The target is the tRNA threonylcarbamoyladenosine biosynthesis protein TsaE from Desulfonauticus.

Target sequence: MKINNLNLNKTQKLAHLLGNIFSLTNKWPIILLEGTLGAGKTTFVRFFVENFPQGELAEVGSPSFNILNLYPTIPEIAHLDLYRLSSLGWDDFLEEIIFDPFKIKLIEWSNFLPKSIQLEDYLKISIQIEKNLRTFSFTAKGSGRKILSQLNV

Starting minibinder sequence: MRIFEESDDREVTLRLEAEGVSFYLVYNKDTGKYRIEFPGFSRFRGYSRRELFDLFRRLAREFLRRI

A model of the two together, with the target as the first chain:
Amino acid sequence: MKINNLNLNKTQKLAHLLGNIFSLTNKWPIILLEGTLGAGKTTFVRFFVENFPQGELAEVGSPSFNILNLYPTIPEIAHLDLYRLSSLGWDDFLEEIIFDPFKIKLIEWSNFLPKSIQLEDYLKISIQIEKNLRTFSFTAKGSGRKILSQLNV
Amino acid sequence: MRIFEESDDREVTLRLEAEGVSFYLVYNKDTGKYRIEFPGFSRFRGYSRRELFDLFRRLAREFLRRI
Repeated sequence: MKINNLNLNKTQKLAHLLGNIFSLTNKWPIILLEGTLGAGKTTFVRFFVENFPQGELAEVGSPSFNILNLYPTIPEIAHLDLYRLSSLGWDDFLEEIIFDPFKIKLIEWSNFLPKSIQLEDYLKISIQIEKNLRTFSFTAKGSGRKILSQLNV
Repeated sequence: MRIFEESDDREVTLRLEAEGVSFYLVYNKDTGKYRIEFPGFSRFRGYSRRELFDLFRRLAREFLRRI
């Protein structure tokens, strides 16, 4: 699935829609975010996070210097950037976070996941810059496919 | 295990450090918003990271109650 020509307002509406769909269930696919620096990944996460209970308490920022930012929403939202793991190695604590059924997870740079970790349920979102607009591309596995079908409605 | 509270003009930070593991609570004074950060680690011997994380969440809750 592909959505073209998103400005900031349309990006906010998309993120809020996704947040609403997530709020209707308690079994969440992992959101995998892809895109170059400046593509809008952190902006999308901020719009997504603000849509949840206690989202007004959450200081959303890029986790590029931190492996994990945890936001005090209900449910809690774990925002990970795995870029630094290429040099630091894997930590079992991150696995516990990624597979915690009581948290919503967003992962940037998921290509740095160890090969031993295979995700069964995900929604992959790729953000491409097209001048001053964005194109969002979606792929999914497991429970992510159900979420993706609801975005088409 | 060491616990630090640091403040500047814009942020208050609660930090827990134990044997190469750090957790941070970062509170933005301008907005009243916060997050918990885990900035990574070196190879660790001793405490379970889960136990340290659970301890830190309790400390963060108490800290937020005070401010």

All structures and binding outcomes described here come from computation rather than experiment.

Round 1 tests F41Y, and predicted recognition of the target is intact. Phe41, in a binder loop, rests against target Asp91, whereas tyrosine only grazes Asp91 and Leu88. The added hydroxyl finds no steady hydrogen-bond partner on the target, and the starting design remains the reference.

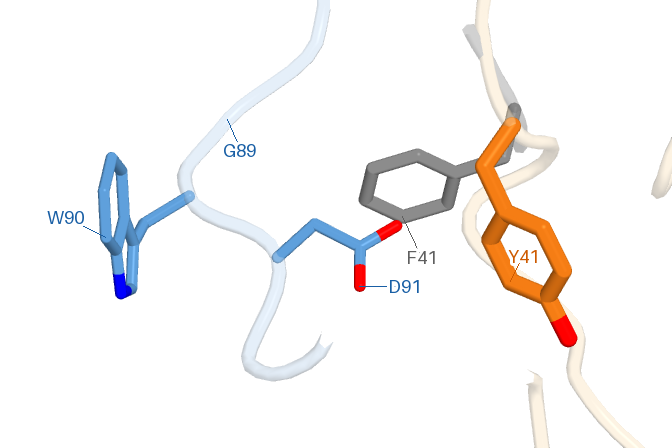
F41Y near target Gly89, Trp90 and Asp91, with the old side chain in gray, the new one in orange and target residues in blue. Here and below, any dashes link polar atoms that lie close in one sampled model; the text counts only contacts that most of the models share.

Carrying F23I in round 2, the binder is expected to bind no differently from the reference. Phe23, on its third strand, touches target Phe93, but isoleucine makes no lasting contact. The backbone hydrogen bond between binder Pro39 and target Arg84 also disappears. Both contacts appear dispensable, and the reference is unchanged.

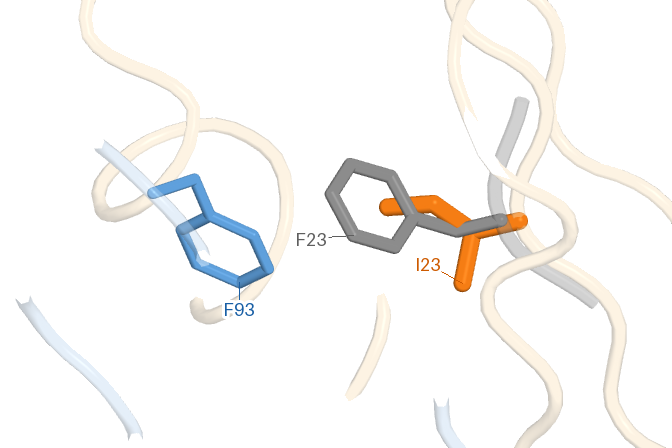
F23I beside target Phe93.

Round 3 introduces P39Y, which is predicted to favor binding. Pro39, on the binder's fourth strand, lies against target Asn66 and forms the backbone bond to Arg84. Tyrosine gives up that bond and contacts both Phe65 and Asn66. Elsewhere, binder Arg35 loses its packing against target Glu59, Glu37 its hydrogen bond to Asn66, and Phe38 its backbone bond to Ile67. The gain may come from the added packing or from removing proline, which lacks an amide hydrogen and fits poorly in strands. P39Y enters the reference.

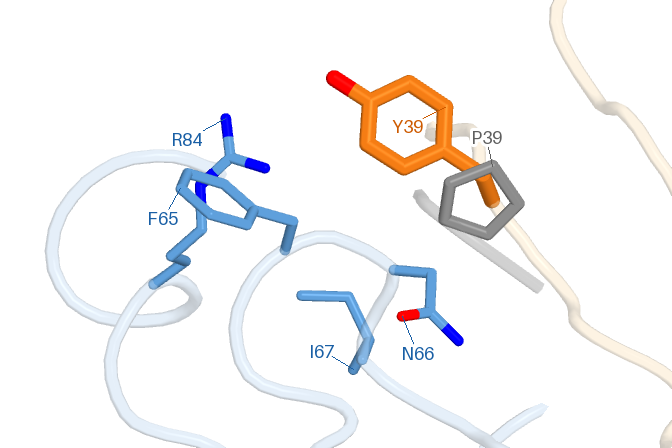
P39Y with target Phe65, Asn66, Ile67 and Arg84.

For Y34L in round 4, the model indicates impaired binding. Both residues, on the binder's fourth strand, make backbone hydrogen bonds to target Leu57 and Glu59 and rest on Pro72, so the contacts do not explain the decline. A flat aromatic ring may cover the proline better than leucine does. Tyr34 stays.

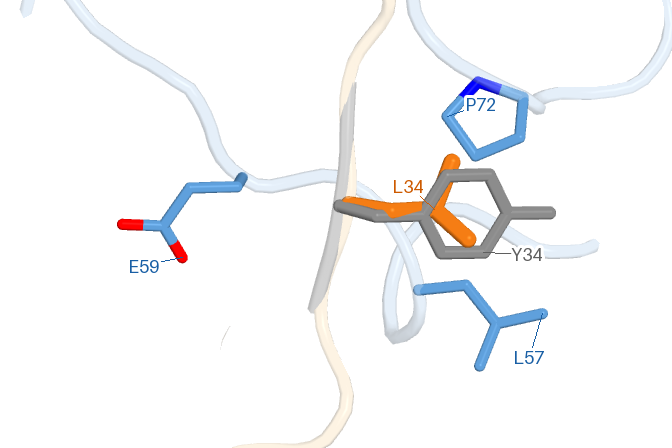
Y34L with target Leu57, Glu59 and Pro72.

In the R50H variant of round 5, recognition is expected to be preserved. Arg50, on the binder's helix, forms a salt bridge with target Glu96 but also lies near the positively charged Lys103. The shorter, mostly neutral histidine only brushes Glu96. Losing an attraction and a repulsion together may balance out, and the mutation is not adopted.

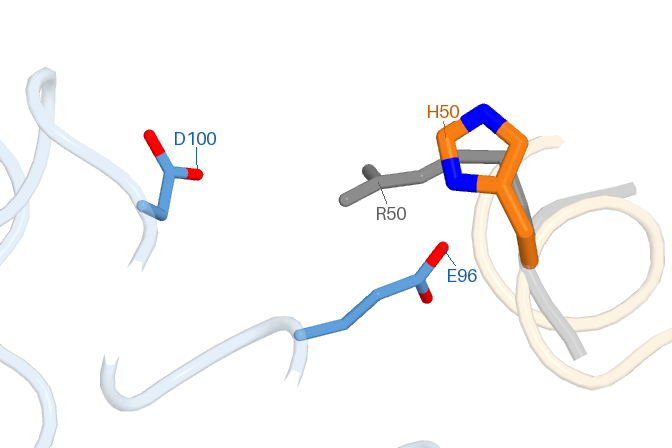
R50H near target Glu96 and Asp100.

With R35N in round 6, the binder is predicted to be weaker than the reference. Arg35, on the fourth strand, hydrogen-bonds to the backbone of target Glu59 and lies across Asn69 and Tyr71. Asparagine keeps the bond and the Tyr71 contact but loses Asn69, while binder Phe38 regains its backbone bond to Ile67. Arginine's length, and perhaps its charge near Glu59, seems to suit this surface, and it is retained.

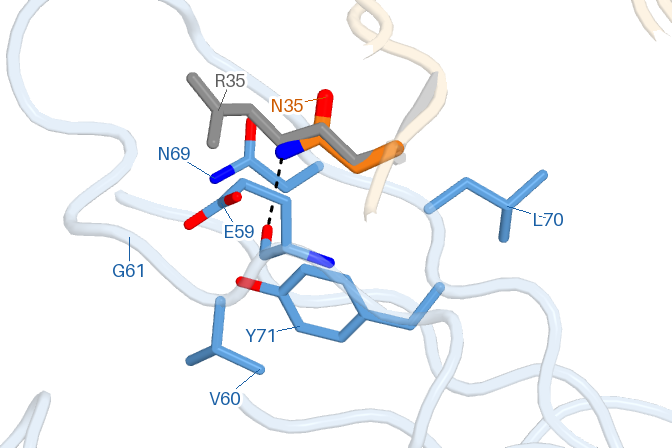
R35N with target Glu59, Asn69, Leu70 and Tyr71.

Round 7 tests F41I, with no predicted effect on binding. In the current reference, the binder's loop residue Phe41 contacts target Ile67, Leu85, Leu88 and Asp91. Isoleucine keeps only the two leucines, which suggests that a smaller hydrophobic group suffices here. The reference is unchanged.

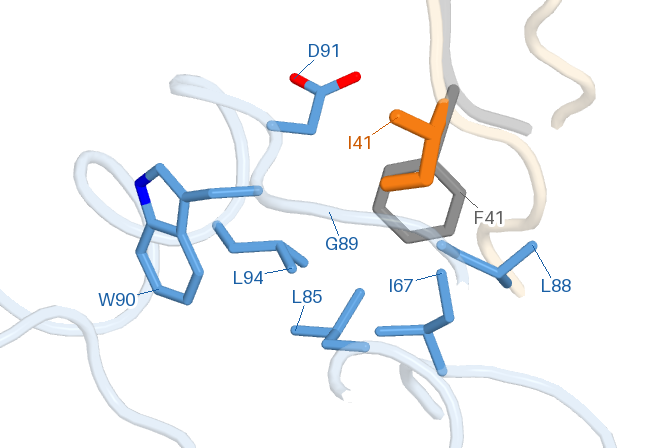
F41I among target Ile67, Leu85, Leu88 and Asp91.

Modelling of F53L in round 8 gives unaltered binding. From the binder's helix, either residue sits against target Leu70 and Phe93, so this hydrophobic patch apparently does not require an aromatic partner. Binder Asn28 gains packing and a hydrogen bond with target Glu59, without net benefit. Phe53 is kept.

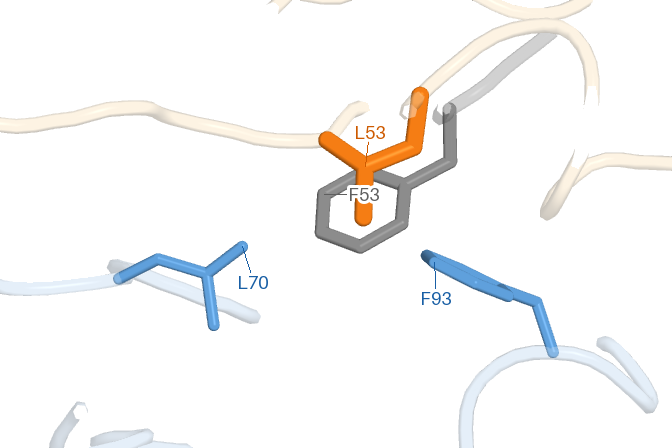
F53L against target Leu70 and Phe93.

In round 9, the E37T variant retains its predicted recognition of the target. Glutamate and threonine both lie against target Asn66 from the binder's fourth strand. The negative charge seems unnecessary, and threonine's preference for strands brings no evident gain. Glu37 remains.

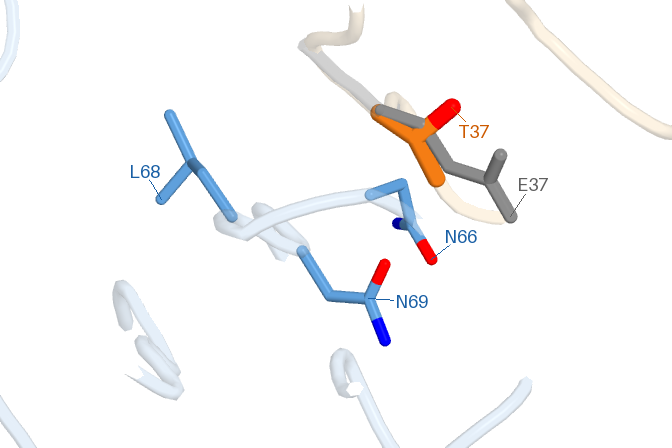
E37T near target Asn66, Leu68 and Asn69.

Carrying R45E in round 10, the binder is predicted to bind more weakly. Neither residue at this loop position touches the target consistently, so direct contacts offer no explanation. One possibility is that reversing the charge creates repulsion from the nearby acidic stretch of the target, which includes Asp92. The mutation is discarded.

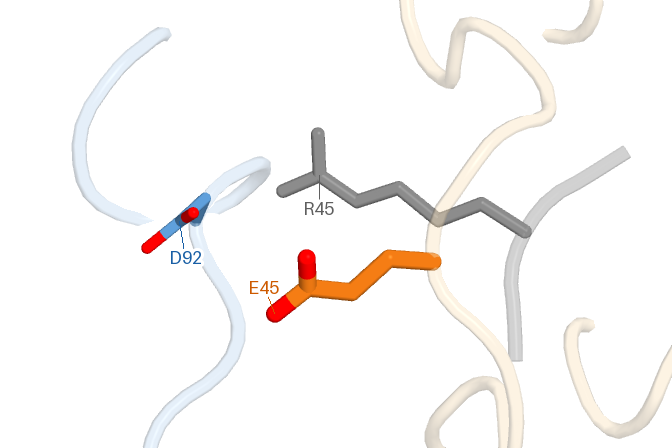
R45E near target Asp92.

Round 11 introduces G40I, and its computed effect is favorable. Gly40, at the end of the binder's fourth strand, makes only marginal contact with target Asp91, whereas isoleucine packs against Ile67 and Asp91. Binder Arg35 recovers its packing on target Glu59 and Phe38 its backbone bond to Ile67, although Phe41 loses Leu88. The branched side chain plausibly fills vacant hydrophobic space and steadies the strand. G40I joins P39Y in the reference.

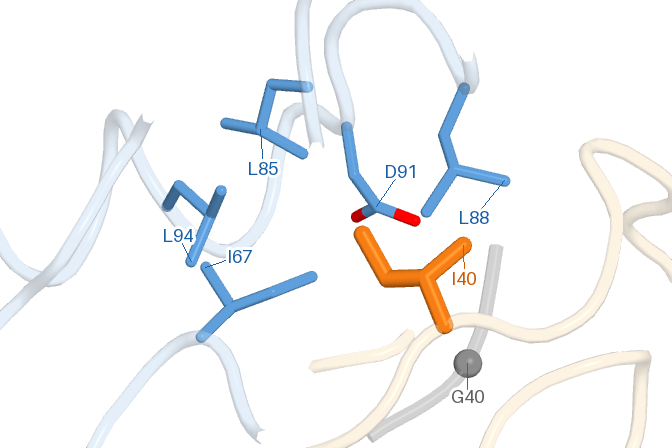
G40I among target Ile67, Leu85, Leu88, Asp91 and Leu94.

For I3V in round 12, the model returns unchanged binding. This position on the binder's first strand has no stable target contact with either residue, so removing one carbon leaves the interface much as it was. The reference keeps Ile3.

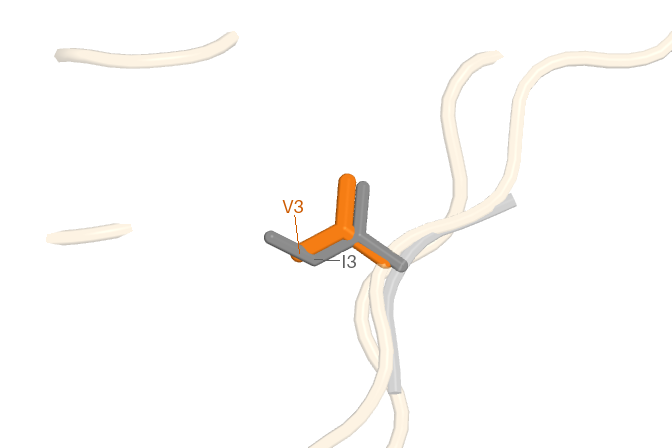
I3V, with no target residue close enough to be shown.

In the R49S variant of round 13, predicted recognition is far better. Arg49, on the binder's helix, packs against target Asp91 and Phe93 and forms a salt bridge with Asp91. Serine replaces the bridge with a hydrogen bond and still touches Phe93. Binder Arg45 now hydrogen-bonds to the backbone of target Leu88, and Arg50 gains contact with Phe93, while Arg35 loses its packing on Glu59 and Ile40 its packing on Asp91. Removing a bulky side chain may let the helix and neighboring loop settle against the target, with serine still satisfying the aspartate. R49S is carried forward.

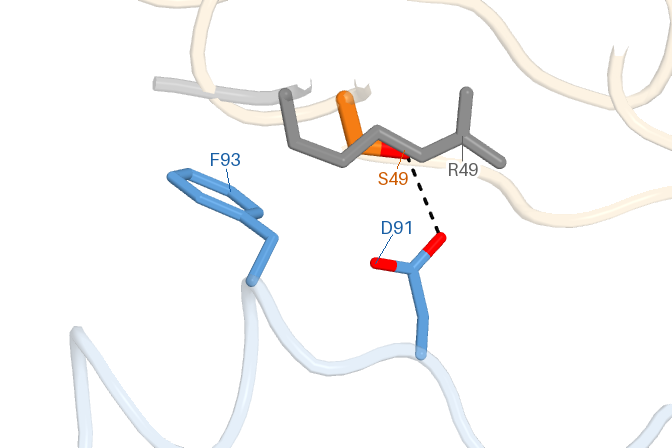
R49S with target Asp91 and Phe93.

With E11H in round 14, the binder is expected to be equivalent to the reference. Neither side chain engages the target steadily from the binder's second strand, consistent with the charge mattering little there. The mutation is not retained.

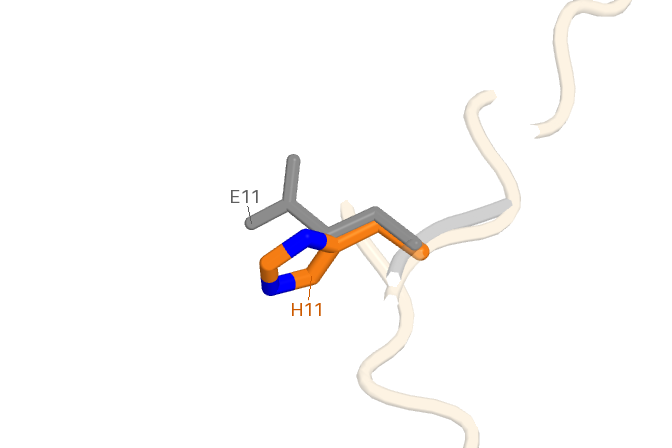
E11H, with no target residue within range to be drawn.

Round 15 tests F44R, which is predicted to be strongly unfavorable. Phe44, in the binder's loop, has no persistent target contact, while arginine forms a salt bridge with target Asp91. However, binder Arg43 and Arg45 lose their hydrogen bonds to the backbone of target Ser87 and Leu88, respectively, and Ile40 shifts its packing from Leu88 to Asp91. Phenylalanine may hold the loop in a shape that supports those contacts, a role for which the new bridge does not compensate. Phe44 stays.

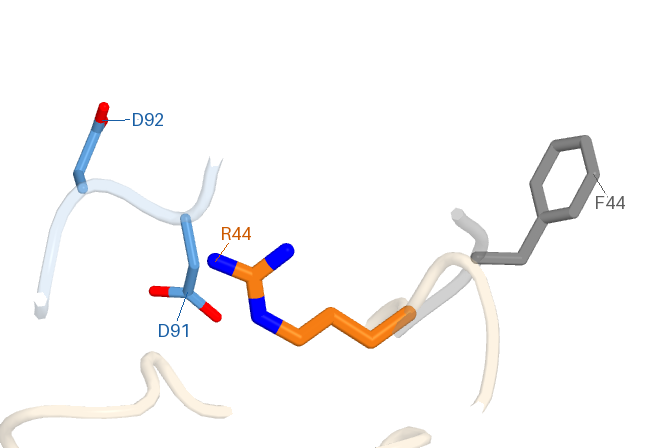
F44R near target Asp91 and Asp92.

Modelled binding for E37L in round 16 is unaltered. Leucine rests against target Asn66 as glutamate does, and binder Arg35 gains a hydrogen bond to target Asn69. Together with E37T, this suggests that the strand position accepts charged, polar and hydrophobic residues alike. The reference is unchanged.

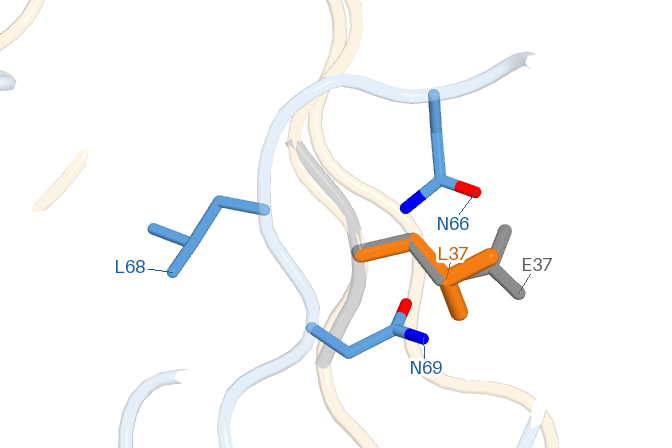
E37L near target Asn66, Leu68 and Asn69.

In round 17, the Y39E variant is expected to recognize the target as well as the reference does. Glutamate loses tyrosine's contact with target Phe65, keeps Asn66 and adds a backbone hydrogen bond to it, while binder Phe38 loses its backbone bond to Ile67. The ring is therefore not essential, and the earlier gain at this strand position may owe more to the removal of proline. Tyr39 is kept.

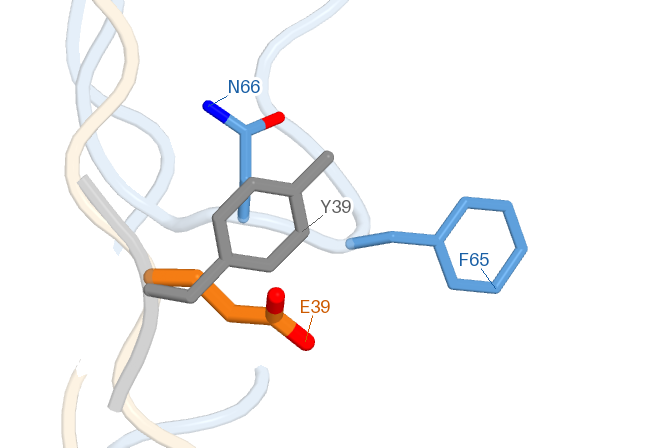
Y39E with target Phe65 and Asn66.

Carrying N28H in round 18, the binder is predicted to be neither stronger nor weaker. Asn28, on its third strand, scarcely reaches target Glu59, whereas the larger histidine packs against it. Binder Arg35 also gains a hydrogen bond to target Asn69. These additions appear to contribute little, and the reference stands.

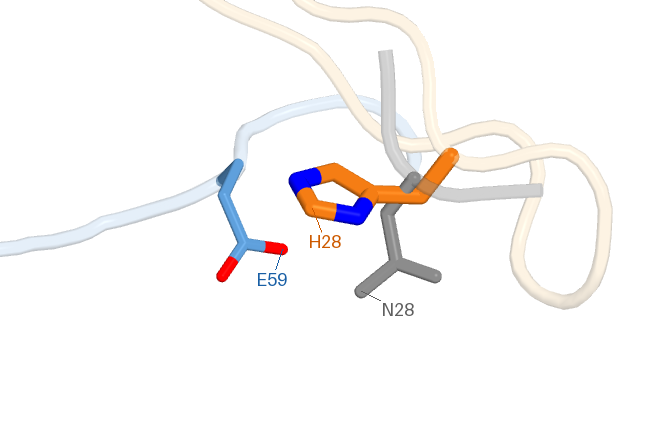
N28H beside target Glu59.

The best design combines P39Y, G40I and R49S. It is predicted to bind far better than the starting design, and its interface is modelled with confidence.

Final sequence: MRIFEESDDREVTLRLEAEGVSFYLVYNKDTGKYRIEFYIFSRFRGYSSRELFDLFRRLAREFLRRI

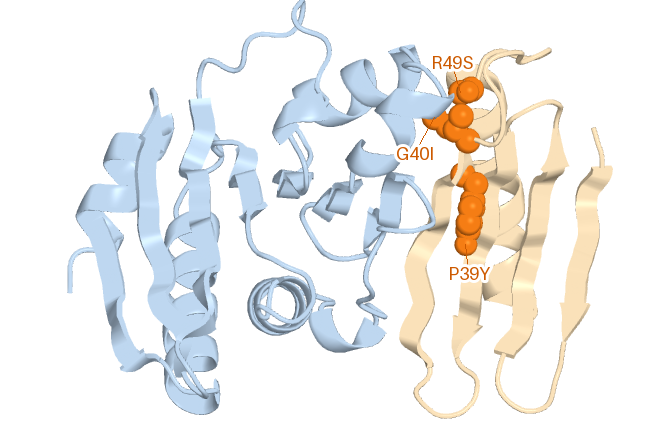
The final complex, with the target in pale blue, the binder in pale orange and the side chains that differ from the start as orange spheres.

The predictions favor a binder whose fourth strand pairs with the target backbone, with Tyr34 bonding to target Leu57 and Glu59, Ile36 to Leu70, and Phe38 to Ile67 and Leu68. Along this strand, they prefer tyrosine to leucine at 34, arginine to asparagine at 35, tyrosine or glutamate in place of proline at 39, and a branched hydrophobic residue at 40 beside target Ile67 and Leu88. Binder Phe38 and Phe53 cover the hydrophobic surface around target Phe93, with leucine also tolerated at 53.

Near target Asp91, the predictions favor a small hydrogen-bonding residue at binder position 49 and a loop that keeps Phe44. In the final model, that loop's Arg43 and Arg45 bond to the target backbone, and Arg45 also forms a salt bridge with Asp91. Binder positions 3, 11, 23, 28, 37, 41 and 50 tolerate the substitutions tested. The changes to avoid are shortening residue 35, removing the ring at 34, placing a negative charge at 45, and especially trading Phe44 for arginine, even though that adds a salt bridge.